# Mutating a minibinder against competence protein ComEA

The target is competence protein ComEA from Gammaproteobacteria, possibly a single domain of it: MNPSIWLKRLFLSFILISSFAFADIPATVNINTADAATLAEVLSGIGEVRAQEIVKWRSTHGNFTSIEQLAEVKGVGARVIEKNRERIVLQ

The starting binder is a minibinder of 79 residues: SRAEEIREGIAELRRHLESGRYDEETRETIREIIALAEELLELERAADAGEEDDVQRRFRVTLWRPFRPMLPLIRARLQ

Nothing here is measured; every structure and every outcome is a prediction.

1. We begin by giving the binder arginine in place of Ala47, isoleucine in place of Thr62 and tyrosine in place of Ile74, which may render it less potent than the starting design, our baseline. Originally, Ala47 grazes the target's Gly45–Gly47 loop, Thr62 rests on target Ser18 and Phe22, and Ile74 on target Leu7 and Leu10. Larger side chains might crowd these sites, but the variant cannot be placed reliably.

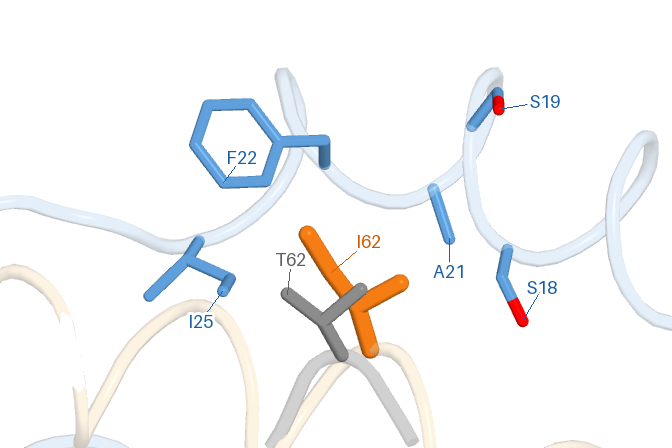
Isoleucine (orange) in place of Thr62 (gray), with target residues including Ser18 and Phe22 in blue. The close-ups each come from a single predicted structure, whose polar contacts are dashed; only those that persist from model to model count as bonds in the text.

2. With glutamate in place of Asp48 and isoleucine in place of Val61, predicted binding underperforms the baseline. Asp48 hydrogen-bonds to the backbone of target Val49, while Val61 sits against target Ile25 and Glu41. Each mutation adds just one carbon, suggesting a close fit at one site or both, though the new geometry is uncertain.

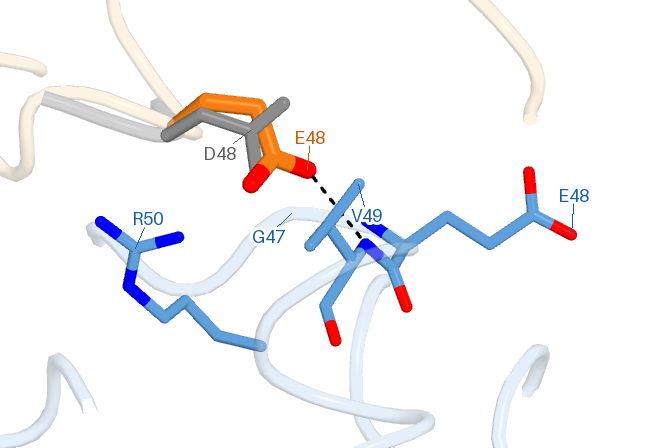
Glutamate in place of Asp48, beside target Gly47 through Arg50.

3. Binding-wise, the design with alanine in place of Leu17 and glutamine in place of Glu32 is predicted to improve. Binder position 17 makes no lasting target contact, and position 32 loses its charge but stays against target Phe11. Binder Asp48 gains hydrogen bonds to the target backbone at Gly47 and Arg50. We cannot divide the credit, and both mutations enter the baseline.

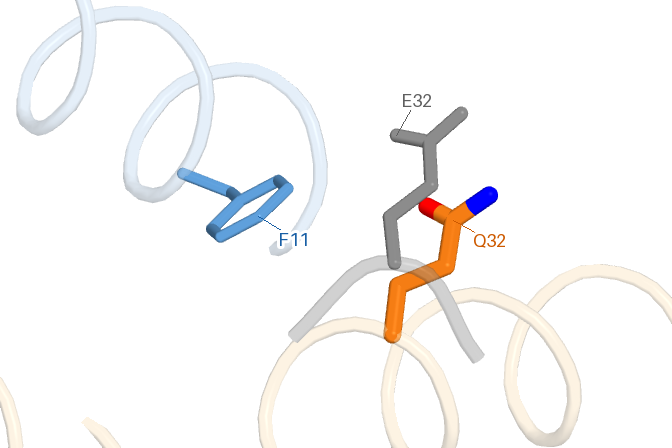
Glutamine in place of Glu32, beside target Phe11.

4. For threonine in place of Asp54 and leucine in place of Arg77, we'd expect weaker binding than the baseline's. Asp54, in the binder's third helix, forms a salt bridge with target Arg87, and Arg77 lies against target Trp6. Losing the charge pair is a plausible cause, but there is no trustworthy complex to inspect.

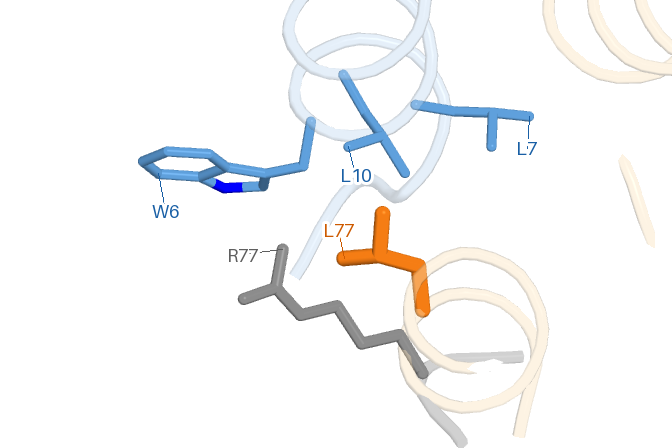
Leucine in place of Arg77, with target Trp6, Leu7 and Leu10.

5. Tyrosine in place of Pro66 may leave the binder about as potent as the baseline. The proline touches target Phe14, and the aromatic ring reaches target Ile17 as well. That extra hydrophobic contact brings no evident benefit, so proline stays.

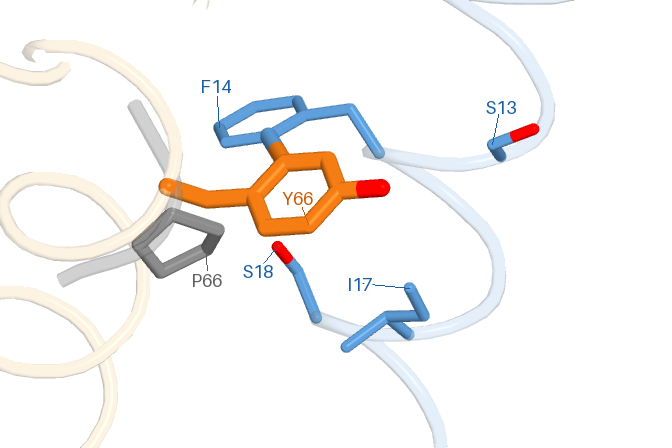
Tyrosine in place of Pro66, near target Phe14 and Ile17.

6. With asparagine in place of Glu44 and phenylalanine in place of Arg77, modelled binding falls short of the baseline. Glu44 hardly meets the target, whereas asparagine hydrogen-bonds to the backbone of target Glu48. Phenylalanine keeps arginine's contact with target Trp6 and adds target Met1, Pro3 and Leu7. Binder Thr29 loses target Lys8, but overall the contacts do not explain the decline.

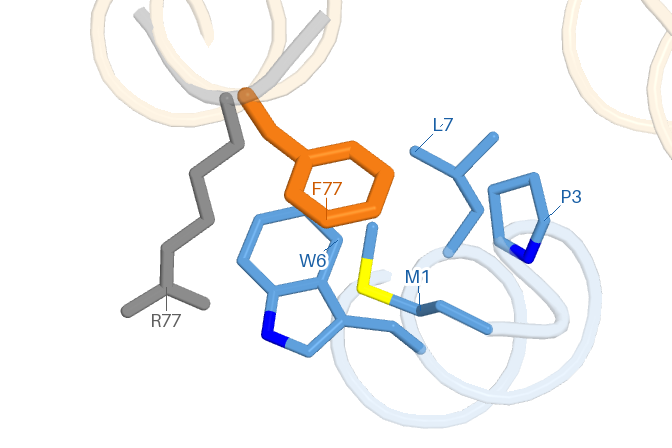
Phenylalanine in place of Arg77, with target Met1, Pro3, Trp6 and Leu7.

7. With glycine in place of Thr62, computed binding is improved. Threonine packs against target Ser18, while glycine hydrogen-bonds to that serine through its own backbone, and binder Pro66 now reaches target Ile17. Glycine usually costs a helix some stability, but here removing the side chain may let the helices sit closer. Gly62 joins the baseline.

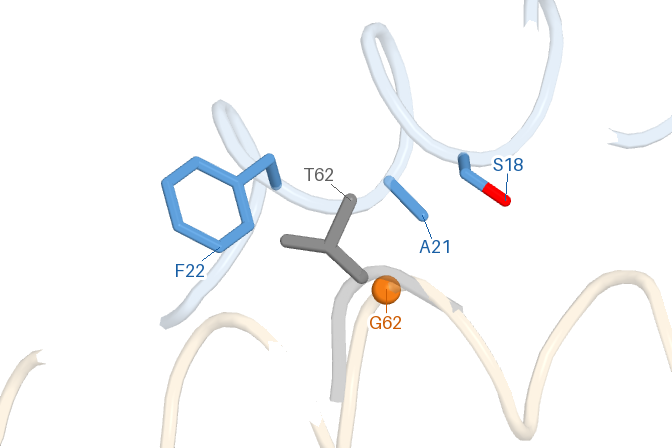
Glycine in place of Thr62, with target Ser18, Ala21 and Phe22.

8. For valine in place of Arg77, we'd expect stronger binding than the baseline's. Arginine lies along target Met1 and Trp6; valine nestles among target Pro3, Trp6 and Leu7. A compact nonpolar side chain seems to suit this greasy patch, and we keep it. Leucine and phenylalanine came with other mutations, so their setbacks need not reflect their size.

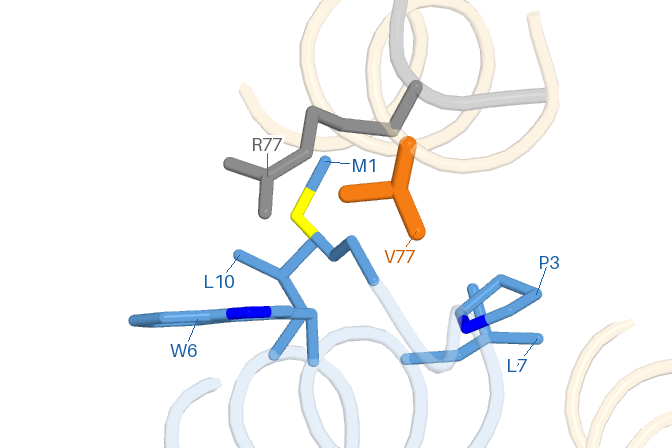
Valine in place of Arg77, near target Pro3, Trp6 and Leu7.

9. Glycine in place of Pro66 may leave potency roughly at the baseline's level. Proline now contacts target Phe14, Ile17 and Ser18, which glycine only skims, while binder Leu36 picks up target Ile15. Since tyrosine also made little difference, packing here appears dispensable. The baseline stands.

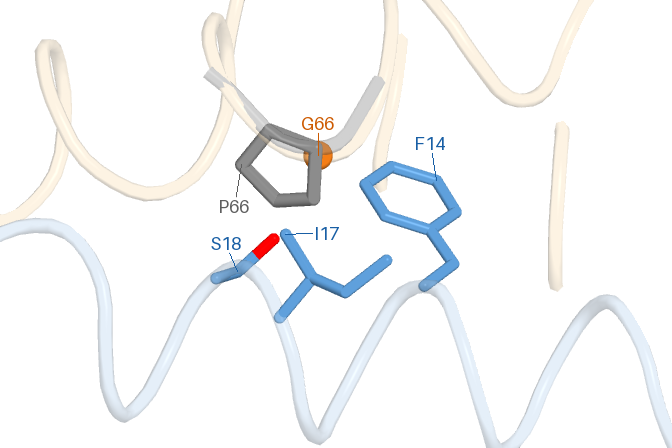
Glycine in place of Pro66, with target Phe14, Ile17 and Ser18.

10. With glycine in place of Asp23, methionine in place of Arg60 and phenylalanine in place of Val61, predicted binding underperforms the baseline by a wide margin. Asp23, in a binder loop, only brushes target Ser4, but Arg60 hydrogen-bonds to the backbone of target Ala40, and Val61 fits against target Ile25 and Glu41. Methionine's side chain cannot donate that bond, and phenylalanine may be too bulky. Without a dependable structure, both explanations remain guesses.

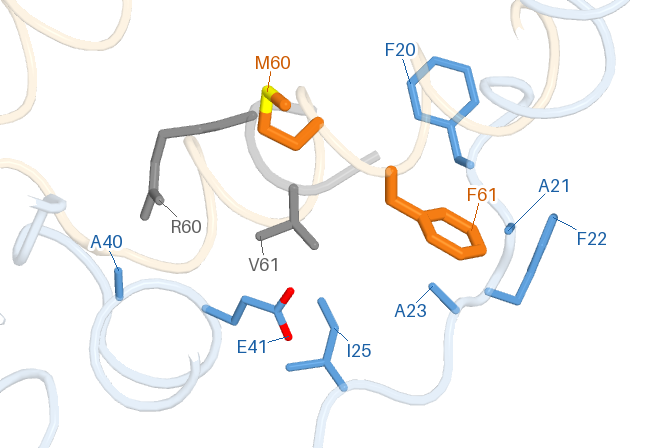
Phenylalanine in place of Val61 and methionine in place of Arg60, overlaid on the earlier design's pose near target Ile25, Ala40 and Glu41.

11. Binding-wise, the design with leucine in place of Ala37 and phenylalanine in place of Met70 is predicted to improve. Neither residue at binder position 37 holds a steady target contact. Phenylalanine covers target Leu10 and Phe14 as methionine did, while binder Phe67 loses its hold on that Phe14. The rigid ring may fit this hydrophobic face better, though its effect is not isolated. Both mutations carry forward.

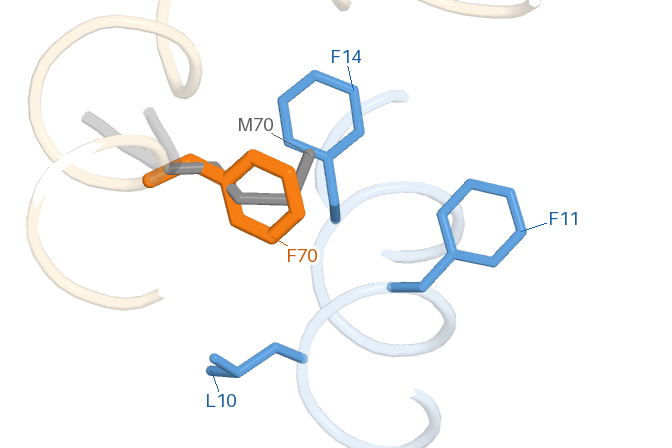
Phenylalanine in place of Met70, with target Leu10, Phe11 and Phe14.

12. For alanine in place of Gly9, glycine in place of Pro66 and isoleucine in place of Pro69, we'd expect stronger binding than the baseline's. Binder position 9 stays off the interface, Gly66 gives up proline's packing, and Ile69 just reaches target Ile17. Elsewhere, binder Leu37 gains target Phe14 and binder Leu78 gains target Leu7. Removing prolines and adding alanine may let the helices settle differently. We keep all three, although Gly66 alone made little difference.

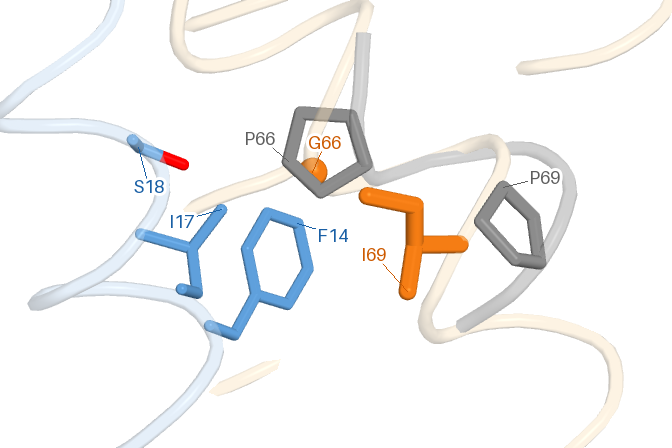
Glycine in place of Pro66 and isoleucine in place of Pro69, with target Phe14, Ile17 and Ser18.

13. Asparagine in place of Asp54 and valine in place of Phe67 may render the binder less potent than the baseline. The salt bridge to target Arg87 becomes an ordinary hydrogen bond. Valine meets target Phe14 more fully than Phe67 did, but binder Leu36 and Leu37 lose target Phe11 and Phe14, respectively. Either the missing charge or the rearranged packing could be responsible.

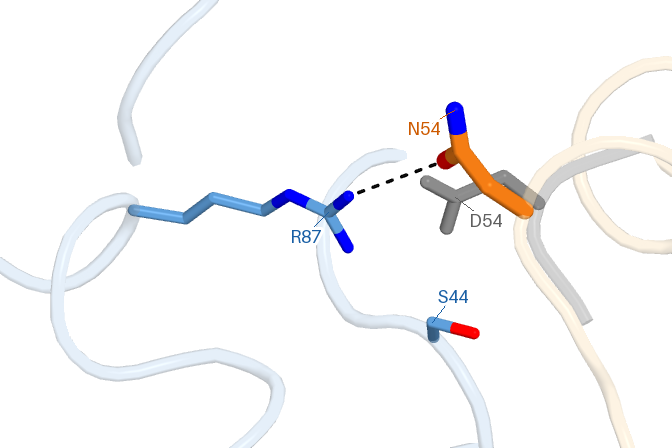
Asparagine in place of Asp54, with target Ser44 and Arg87.

14. With alanine in place of Glu4, computed binding parallels the baseline. This site in the binder's first helix has no stable target contact either way, which probably explains the indifference. Glutamate stays.

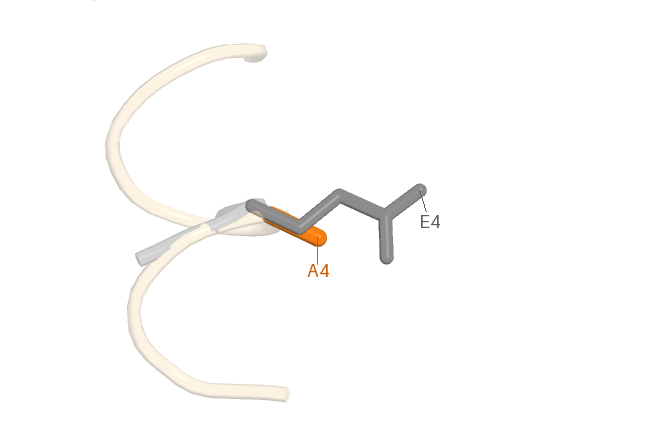
Alanine in place of Glu4, with no target residue close enough to draw.

15. With asparagine in place of Thr26, phenylalanine in place of Thr29 and glutamine in place of Asp53, predicted binding is severely impaired. Thr26 touches target Ser4, and asparagine adds hydrogen bonds to it. Thr29 touches target Leu7, and phenylalanine extends to target Lys8 and Phe11. Binder position 53 remains peripheral. However, binder Glu25 loses its salt bridge to target Lys8, and binder Ile74 loses target Leu7, so added bulk on the second helix may displace more useful interactions.

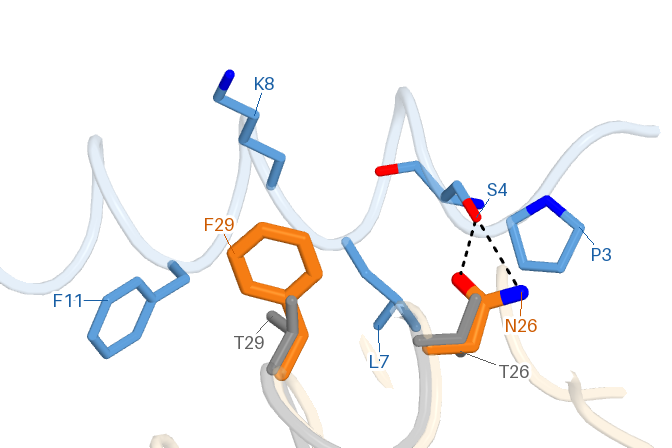
Asparagine in place of Thr26 and phenylalanine in place of Thr29, near target Ser4, Leu7, Lys8 and Phe11.

16. For methionine in place of Leu36 and threonine in place of Gly62, we'd expect much weaker binding than the baseline's. Methionine retains target Phe11 and Phe14 and adds target Ile15. Threonine trades the backbone hydrogen bond to target Ser18 for packing, and binder Arg65 loses its bond to the backbone of target Ala21. This fits the idea that glycine permits a close approach, though methionine may share the blame.

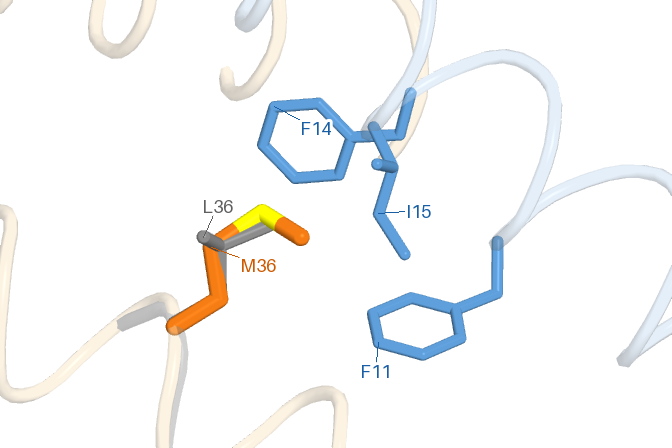
Methionine in place of Leu36, with target Phe11, Phe14 and Ile15.

17. Alanine in place of Gln79 may leave the binder about as potent as the baseline. Neither side chain, at the binder's very tip, engages the target consistently, and glutamine remains.

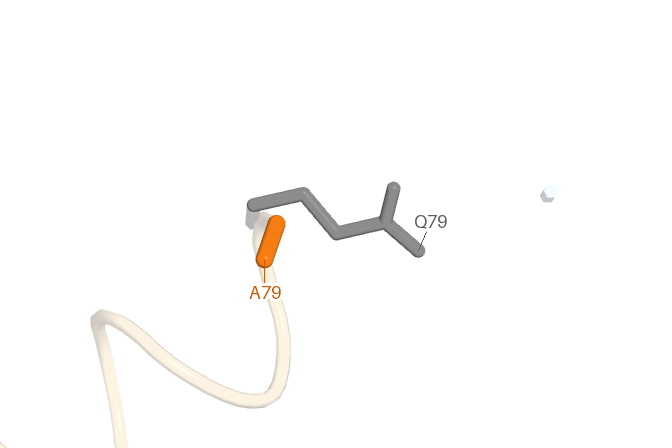
Alanine in place of Gln79, with no target residue near enough to show.

18. With arginine in place of Thr26, tyrosine in place of Val61 and valine in place of Gly66, modelled binding falls far below the baseline. Thr26 rests on target Ser4, Val61 on target Ile25 and Glu41, and Gly66 scarcely meets target Phe14 and Ser18. No reliable arrangement emerges for the variant. Since position 66 tolerated tyrosine earlier, crowding at binder position 26 or 61 seems the likelier cause.

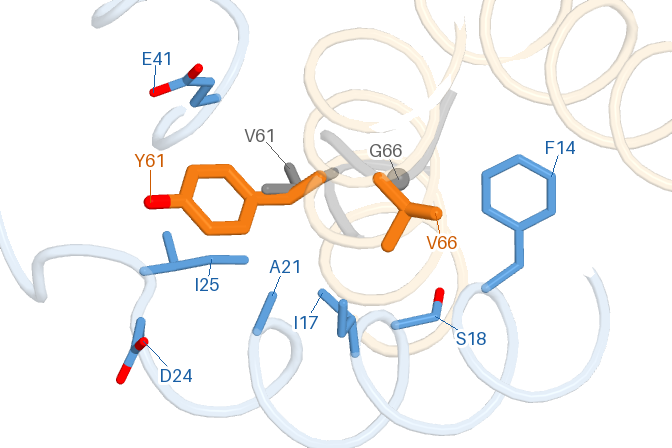
Tyrosine in place of Val61 and valine in place of Gly66, near target Phe14, Ser18, Ile25 and Glu41.

The best overall is design 12, which carries Ala9, Ala17, Gln32, Leu37, Gly62, Gly66, Ile69, Phe70 and Val77. Its interface is confidently modelled, and its predicted binding is far better than the starting design's.

Its sequence is: SRAEEIREAIAELRRHAESGRYDEETRETIRQIIALLEELLELERAADAGEEDDVQRRFRVGLWRGFRIFLPLIRAVLQ

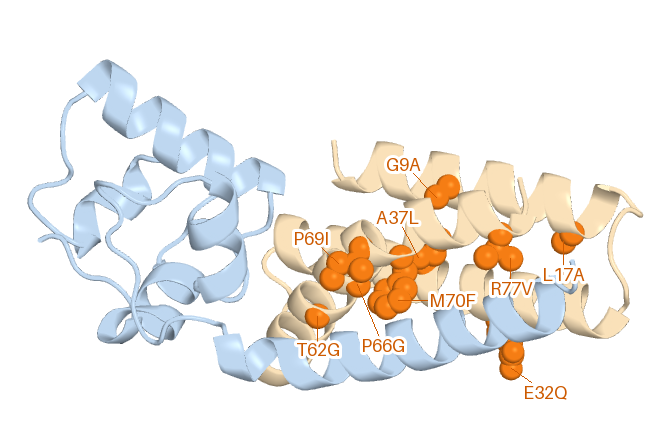
The final complex, with the target pale blue, the binder pale orange and side chains that differ from the start as orange spheres.

So what does this target want? The predictions favor nonpolar cover for the target helix bearing Trp6, Leu7, Leu10, Phe11 and Phe14, supplied by binder Ile33, Leu36, Leu37, Phe70, Ile74 and Val77. The clearest single gains are compact valine at binder position 77 and glycine at 62, opposite target Ser18.

They also favor keeping the binder's polar anchors: Asp48 at the backbone of target Val49, negatively charged Asp54 at target Arg87, and Arg60 at the backbone of target Ala40. Binder Arg65, never mutated, pairs with target Asp24 and Glu41.

They disfavor designs that neutralize binder Asp54 or enlarge binder Thr26, Thr29 or Val61, although that evidence comes from combined mutations. And extra contacts alone are a poor guide to better predicted binding.